# Substitutions in an antibody Fv designed against a trigger factor domain

The target was the FKBP-type PPIase domain of trigger factor from Nitratiruptor sp.

Target sequence (residues cited without a prefix): GDLVVIDFKGTLEDGSEIEGGSAQNFELRLGSGQFIPGFEEQVEGMKKGETKTIEVTFPEDYPNKELAGKKANFEVTLHTIKEKEKI

Starting Fv (heavy chain H: and light chain L:, each numbered sequentially): VH: EVQLVESGGGLVQPGGSLRLSCAASGYTFSYLNIHWVRQAPGKGLEWVGMIAVYYGRTRFNPNFKDRFTISADTSKNTAYLQMNSLRAEDTAVYYCATDLHLHRFLQYWGQGTLVTVSS VL: DIQMTQSPSSLSASVGDRVTITCKSSQSLYLSSYKNNALAWYQQKPGKAPKLLIYWANKLESGVPSRFSGSGSGTDFTLTISSLQPEDFATYYCQQAYRELLTFGQGTKVEIK

The two are predicted to dock like this:
């Protein structure tokens, strides 16, 4: 898990924003499980300064019924890789 | 809704080992982050560590990293806390708890299992 | 490590009283990206597991009575019970989620007179 600094903004397919799903200058350790699975591995391949739209799907059994089974798009900008993890 | 049930607690001698289990249901197990939190008798809460099941990655309170390990078996929907070289100060109720991503707020807790380390 | 210090360690109050419990962190818990603080409050009754009351410093968890509220920012946080009820006899813990190494306050025991 590299330590990266990202901006992200999450929206559902209907365009509504996901509560707690947006931040700027967020420090993320890749592989930490802070995001729904599918998110962090798509960030891992990004280059400094890159903006990418990442799609994830919440599982049907997700406890928040407003999100369960729904697709979300996250617009992610990677600003910096602060620490690279040795394999 | 997520339900967590701990098991495996009991009486053990100093220097011994014990494996605790945290059986989970009500959510996709591989999507859970499972935390272990302990509470010595009459004392406060102490975070032991966690596993992000999807990635198979663990994080530990440095006080425990050389004696305790955390693992998960997705075929059994169960996380484990392996405790080695136990000491009297490890006597506590051990809880498992989950966060559901987006931050480390521990939303669901099991009822705990008591570990007593006594000579 | 982020140290979390609660005050008072214990208190006694009557049913109907307004009760405040403070939590101070050794460094700011404010996350500018969320425009909020990475702090939670838990209630623990004797013999039971902790229960999440407040997350993001001031958001009430589902099913928690509205007499509970959280406030504060940076390093200083408060849990308020606006009208203490007999079932509120418990120990209360704050917890920071700013760092991946989670830490809890030492707890505040609330006793009903």
């Amino acid at each position: 898990g590299d330590l990266v600094v990202i901006d992200f903004k999450g929206t559902l397919e209907d365009g509504s924003e996901i509560e707690g799903g947006s931040a700027q200058n967020f420090e993320l350790r890749l592989g930490s499980g802070q995001f729904i699975p599918g998110f962090e591995e798509q960030v891992e391949g990004m280059k400094k300064g890159e903006t990418k739209t990442i799609e994830v799907t919440f599982p049907e059994d997700y406890p928040n019924k407003e999100l369960a089974g729904k697709k979300a798009n996250f617009e992610v900008t990677l600003h910096t890789i602060k620490e690279k993890e040795k394999i | 809704e997520v339900q967590l049930v701990e098991s495996g607690g009991g009486l053990v001698q100093p220097g011994g080992s014990l494996r605790l289990s945290c059986a989970a249901s009500g959510y996709t197990f591989s999507y859970l982050n499972i935390h272990w939190v302990r509470q010595a008798p009459g004392k406060g809460l102490e975070w032991v560590g966690m596993i992000a099941v999807y990635y198979g990655r663990t994080r530990f309170n440095p006080n425990f990293k050389d004696r305790f390990t955390i693992s998960a078996d997705t075929s059994k929907n169960t996380a484990y806390l392996q405790m080695n070289s136990l000491r009297a100060e490890d006597t506590a109720v051990y809880y498992c708890a989950t966060d559901l991503h987006l931050h480390r707020f521990l939303q669901y807790w099991g009822q705990g299992t008591l570990v007593t380390v006594s000579s | 490590d982020i140290q979390m210090t609660q005050s008072p360690s214990s208190l006694s109050a009557s049913v109907g009283d307004r009760v405040t419990i403070t939590c101070k962190s050794s460094q700011s818990l404010y996350l500018s990206s969320y425009k909020n603080n990475a702090l939670a409050w838990y209630q623990q009754k004797p013999g039971k597991a902790p229960k999440l009351l407040i997350y993001w410093a001031n958001k009430l968890e589902s099913g928690v009575p509205s007499r509970f509220s959280g406030s504060g920012s940076g390093t200083d946080f408060t849990l308020t019970i606006s009208s203490l009820q007999p079932e509120d006899f418990a120990t209360y813990y704050c917890q920071q989620a700013y760092r991946e190494l989670l830490t809890f306050g030492q707890g505040t025991k609330v006793e009903i007179k």

All structures and outcomes were computed from models of the binding interface, not measured.

## Round 1: H:H101T

In the starting design, the first parent, H:H101 of CDR-H3 hydrogen-bonded to the backbone of target G33 and F35 and lay against F35, I36 and P37. Substituting threonine gave a predicted loss. The variant could not be placed reliably, but threonine was probably too short to reproduce the ring's polar and nonpolar contacts.

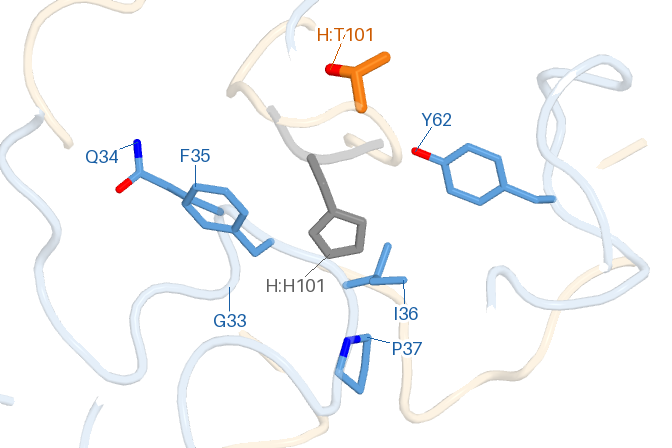
H:H101T beside target G33, F35, I36 and P37, with the old side chain gray, the new one orange and target residues blue. Here and below, any dashes link polar atoms that lie close in one sampled model; some don't hold up in repeat predictions, and the text doesn't count them.

## Round 2: H:Y55N

Asparagine replaced a CDR-H2 tyrosine that contacted target G31, G33 and E40 and hydrogen-bonded to E41. A predicted loss followed. No dependable pose emerged, although the smaller side chain seemed unlikely to span both the glycines and the glutamates.

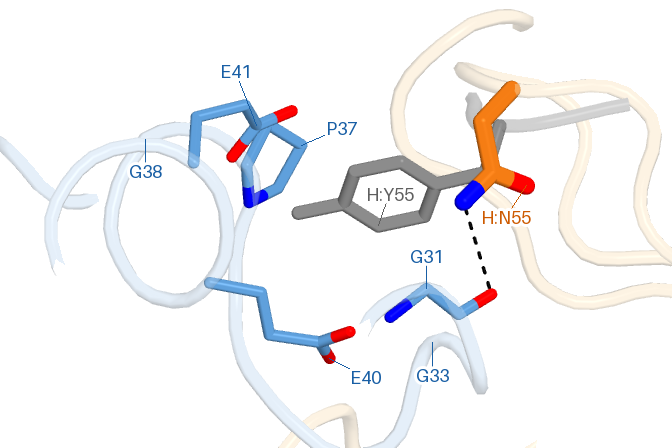
H:Y55N with target G31, G33, E40 and E41.

## Round 3: H:A52N+H:R104Y

H:A52 in CDR-H2 only grazed target G31, S32 and G33, while H:R104 in CDR-H3 hydrogen-bonded to the S32 backbone. Changing them to asparagine and tyrosine produced a predicted loss. Both substitutions faced the same loop, but the pose was uncertain and their effects could not be separated.

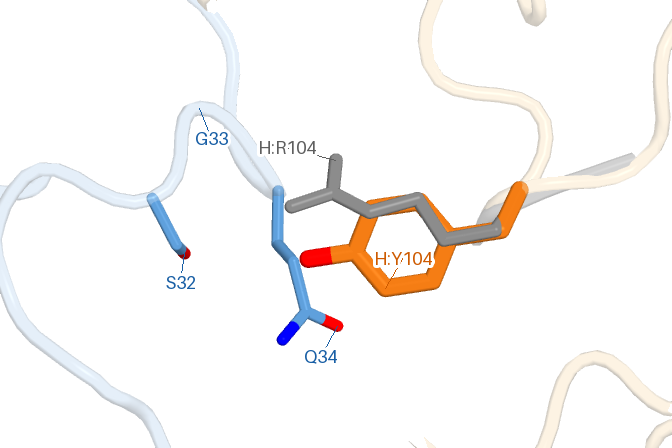
H:R104Y near target S32, G33 and Q34, with the variant overlaid on the parent's pose.

## Round 4: H:R57Y

H:R57 in CDR-H2 rested on target G31 and formed a salt bridge with E85. Tyrosine brought a predicted gain, and the variant became the parent. The ring covered R29, G31 and S32, while L:S33 traded contact with A23 for F26. Broader packing, and perhaps removal of a positive charge near R29, appeared to outweigh the salt bridge.

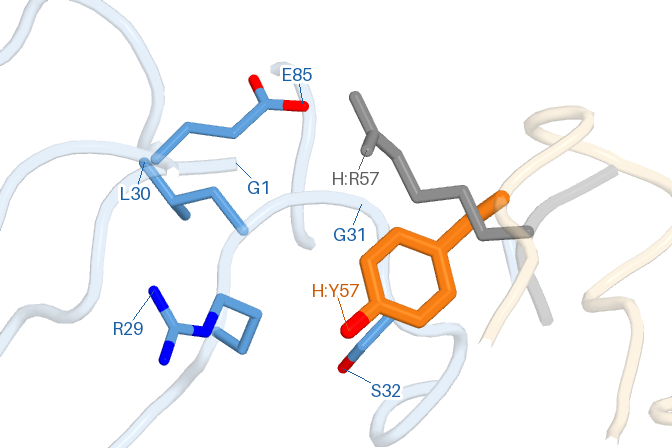
H:R57Y with target R29, G31, S32 and E85.

## Round 5: H:Y57W+L:S33N

This round enlarged the ring lying on target R29, G31 and S32 and replaced a CDR-L1 serine that touched F26. The result was a predicted loss. H:W57 kept the same partners and L:N33 hydrogen-bonded to the Q24 backbone, but H:Y31 lost its packing against I36 and H:Y55 against E41. Either substitution might have disturbed the wider fit.

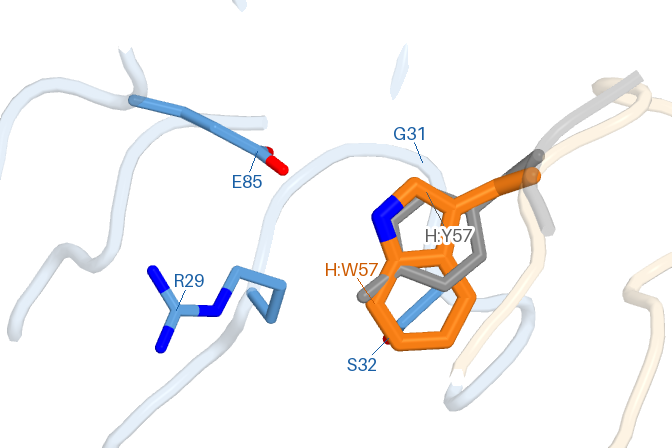
H:Y57W with target R29, G31 and S32.

## Round 6: H:A52N

H:A52, in marginal contact with target G31, S32 and G33, was changed to asparagine on its own. The predicted loss was large. The complex could not be modelled with confidence; together with round 3, this suggested little room for a larger, polar side chain beside the loop.

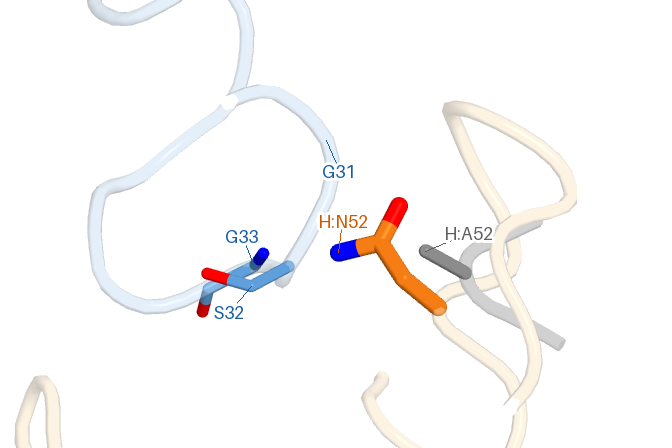
H:A52N facing target G31, S32 and G33.

## Round 7: H:L32M+H:L102F

H:L32 in CDR-H1 had no consistent target contact, whereas H:L102 in CDR-H3 touched target F35 and shared a main-chain hydrogen bond with Q34. The pair of substitutions yielded a predicted gain and was carried forward.

H:F102 kept both interactions, H:M32 still lacked a regular partner, and H:V2 came to touch P63. An aromatic ring may have fitted F35 better, but neither substitution was tested alone.

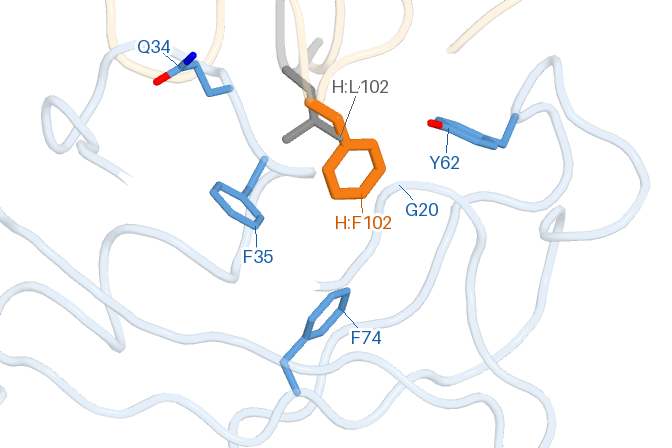
H:L102F with target Q34, F35, Y62 and F74.

## Round 8: L:Y55N

The framework residue L:Y55 only brushed target E19. With asparagine the prediction was essentially unchanged, and the parent was retained. L:N55 made no persistent target contact, suggesting that the tyrosine had contributed little.

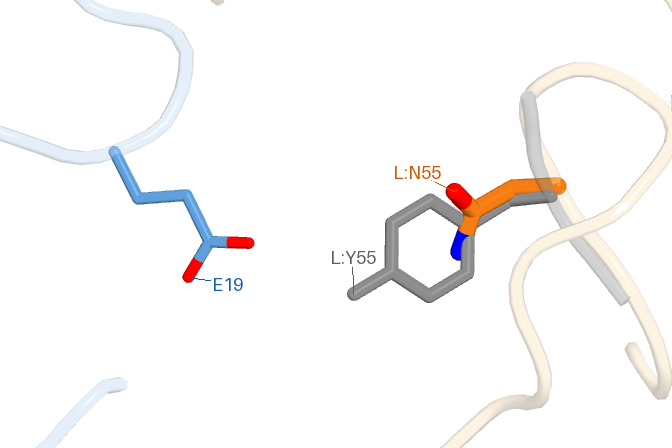
L:Y55N near target E19.

## Round 9: H:N33L+L:Y34F

H:N33 in CDR-H1 lay against target G33 and hydrogen-bonded to its backbone, and L:Y34 in CDR-L1 contacted G20 and F26. Making both side chains nonpolar led to a predicted loss.

H:L33 still touched G33 but lacked the bond, and L:F34 met A23 and F26. The hydrogen bonds from H:L100 to Y62 and from H:R104 to S32 also disappeared. Reduced polar anchoring was a plausible cause, though not attributable to one substitution.

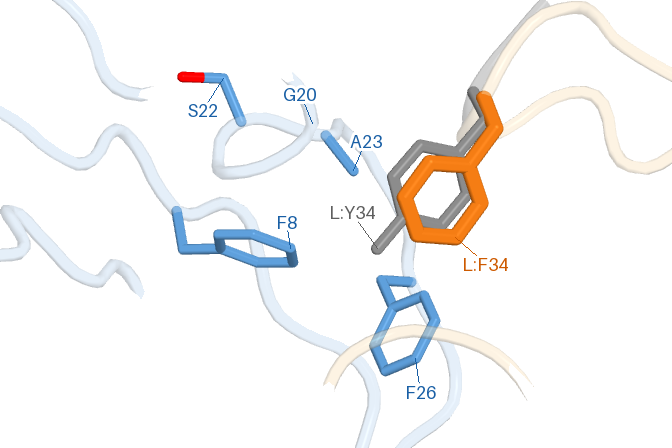
L:Y34F with target G20, A23 and F26.

## Round 10: H:F102V

Valine replaced H:F102, which sat against target F35 and bonded to Q34 backbone to backbone. This registered as a predicted loss. H:V102 kept neither interaction and only skimmed G20, F26 and Q34, and H:H101 lost contact with Y62. Valine was probably too small for the site, and a salt bridge gained between L:E100 and R29 did not compensate.

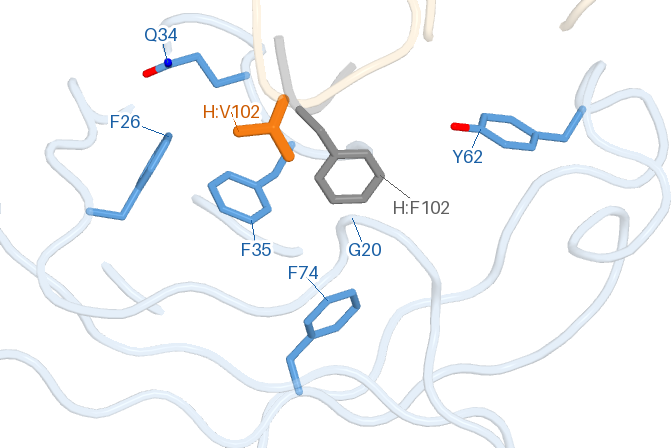
H:F102V with target G20, F26, Q34 and F35.

## Round 11: H:Y54R

H:Y54 in CDR-H2 leaned on target P37. Arginine delivered a large predicted gain, making this variant the new parent.

H:R54 still touched P37, but the binder shifted. H:N33 moved its packing and hydrogen bond from G33 to Q34, H:A52 also met Q34, and H:Y31 lost I36. A positive charge may have suited the nearby E40 and E41, although no salt bridge was modelled. The benefit could also have come from the new seating around Q34.

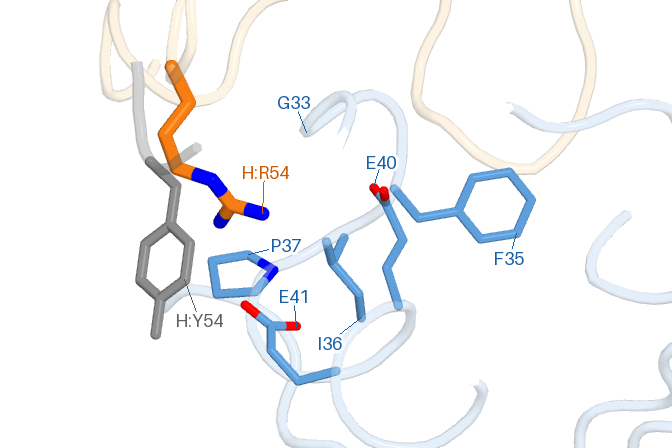
H:Y54R with target P37, E40 and E41.

## Round 12: H:Y31K

In CDR-H1, H:Y31 lay against target P37 and P59. Lysine incurred a large predicted loss. It reached both prolines, but the pose moved: H:N33 returned from Q34 to G33, and H:A52 lost Q34. Aromatic rings stack well on proline, so the tyrosine may have steadied the binder in a way that flexible lysine could not.

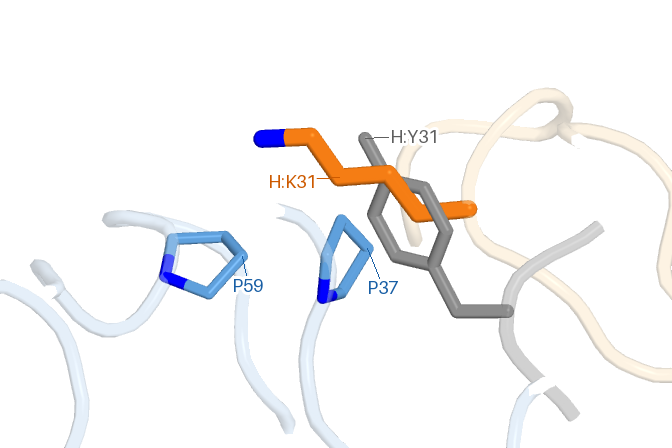
H:Y31K beside target P37 and P59.

## Round 13: L:Y55W+L:E100D

L:Y55 made glancing contact with target E19 and G20, and L:E100 in CDR-L3 hydrogen-bonded to Q34 while lying near the like-charged E27. The double substitution was predicted to be about neutral and was not kept.

L:W55 settled against E19 and G20, L:D100 had no stable target contact, and L:Y34 gained contacts with F8, S22 and A23. These changes may have offset one another or simply mattered little.

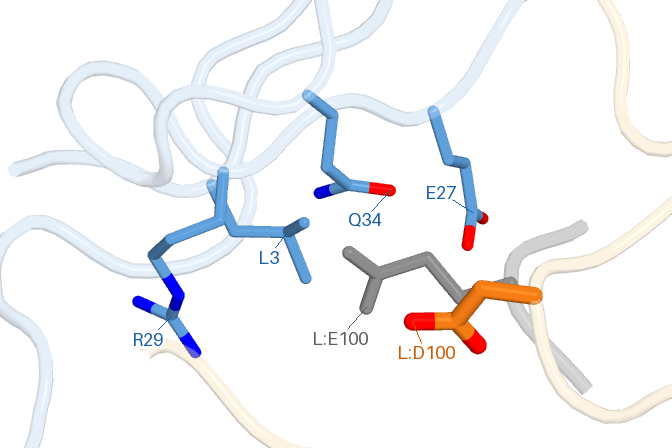
L:E100D with target E27, R29 and Q34.

## Round 14: H:L100G

H:L100 in CDR-H3 packed against target Y62 and P63, and its backbone hydrogen-bonded to Y62. Removing the side chain caused a large predicted loss. The hydrogen bond survived but the packing did not, pointing to the value of leucine's nonpolar surface. Glycine may also have loosened the loop.

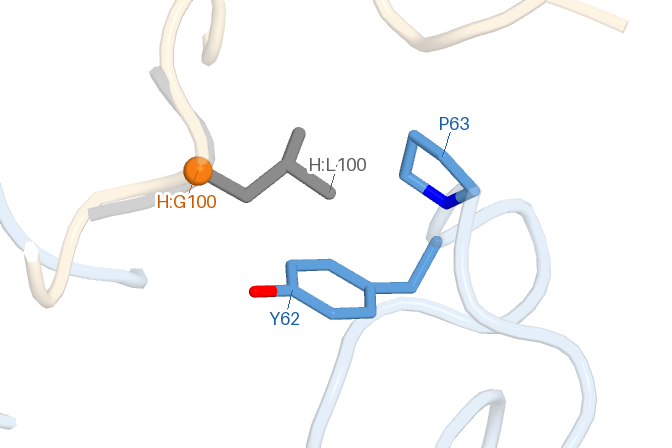
H:L100G beside target Y62 and P63.

## Round 15: H:Y57Q

Glutamine took the place of H:Y57, which in this parent covered target R29, S32 and Q34. A large predicted loss resulted. H:Q57 retained only S32, H:R59 sat near the like-charged R29, and L:E100 exchanged its Q34 hydrogen bond for a salt bridge with R29. As in round 4, tyrosine's flat ring seemed to suit this surface better than a flexible polar chain.

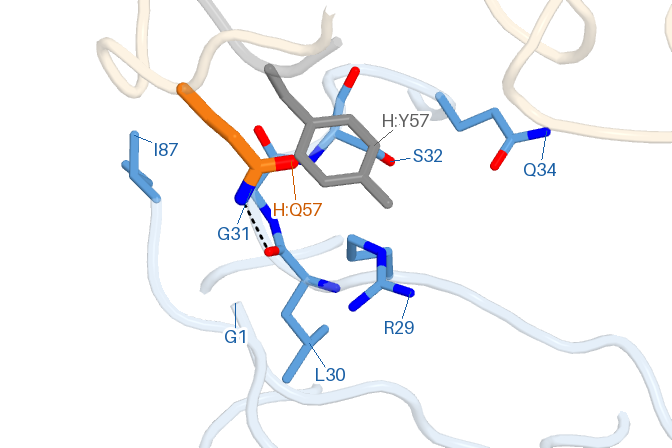
H:Y57Q with target R29, S32 and Q34.

## Round 16: H:R104F

H:R104 now contacted target F26 and hydrogen-bonded to Q34 and the E27 backbone. Phenylalanine gave a predicted loss, so the parent stood. The ring touched F26 and Q34 but formed neither bond, and L:E100 also lost its bond to Q34. The site appeared to favor a hydrogen-bond donor over packing alone.

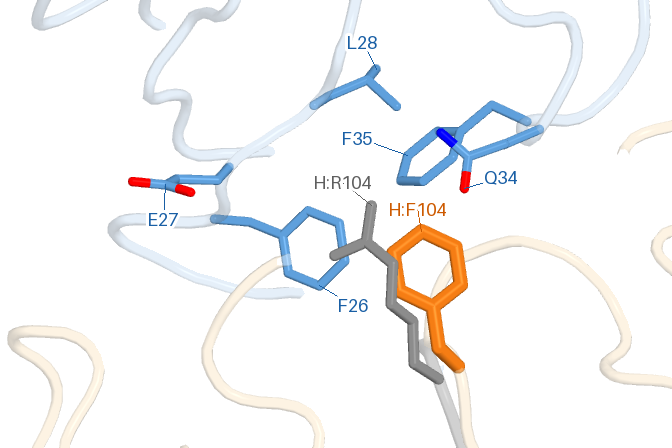
H:R104F with target F26, E27 and Q34.

## Final design

The best design was the round 11 variant, H:L32M+H:Y54R+H:R57Y+H:L102F. It showed a large predicted gain over the start and a confidently modelled interface.

Final Fv: VH: EVQLVESGGGLVQPGGSLRLSCAASGYTFSYMNIHWVRQAPGKGLEWVGMIAVRYGYTRFNPNFKDRFTISADTSKNTAYLQMNSLRAEDTAVYYCATDLHFHRFLQYWGQGTLVTVSS VL: DIQMTQSPSSLSASVGDRVTITCKSSQSLYLSSYKNNALAWYQQKPGKAPKLLIYWANKLESGVPSRFSGSGSGTDFTLTISSLQPEDFATYYCQQAYRELLTFGQGTKVEIK

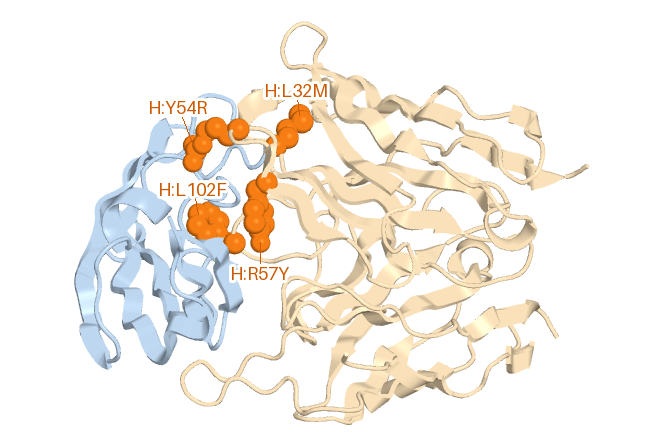
The final complex, with the target pale blue, the binder pale orange and side chains that differ from the start as orange spheres.

## What the predictions favored

The heavy chain carried most of the interface, and the predictions favored aromatic or nonpolar side chains at its main packing sites. These were H:Y31 on target P37 and P59, H:L100 on Y62 and P63, and H:Y57 across R29, S32 and Q34. In the final model, H:F102 occupied a hydrophobic cluster of F8, F35, I36, F39, F58 and F74.

Polar contacts converged on target Q34, whose backbone bonded to H:N33 and H:H101, with a further hydrogen bond to that residue from H:R104. Alanine was preferred to asparagine at H:52, and arginine to tyrosine at H:54, beside P37. Light-chain substitutions at L:55 and L:100 made little difference in the combinations tried.

The predictions argued against shrinking H:Y55, H:L100, H:H101 or H:F102, replacing the rings at H:31 and H:57 with flexible polar chains, crowding H:52, and trading the hydrogen bonds of H:R104 for nonpolar bulk.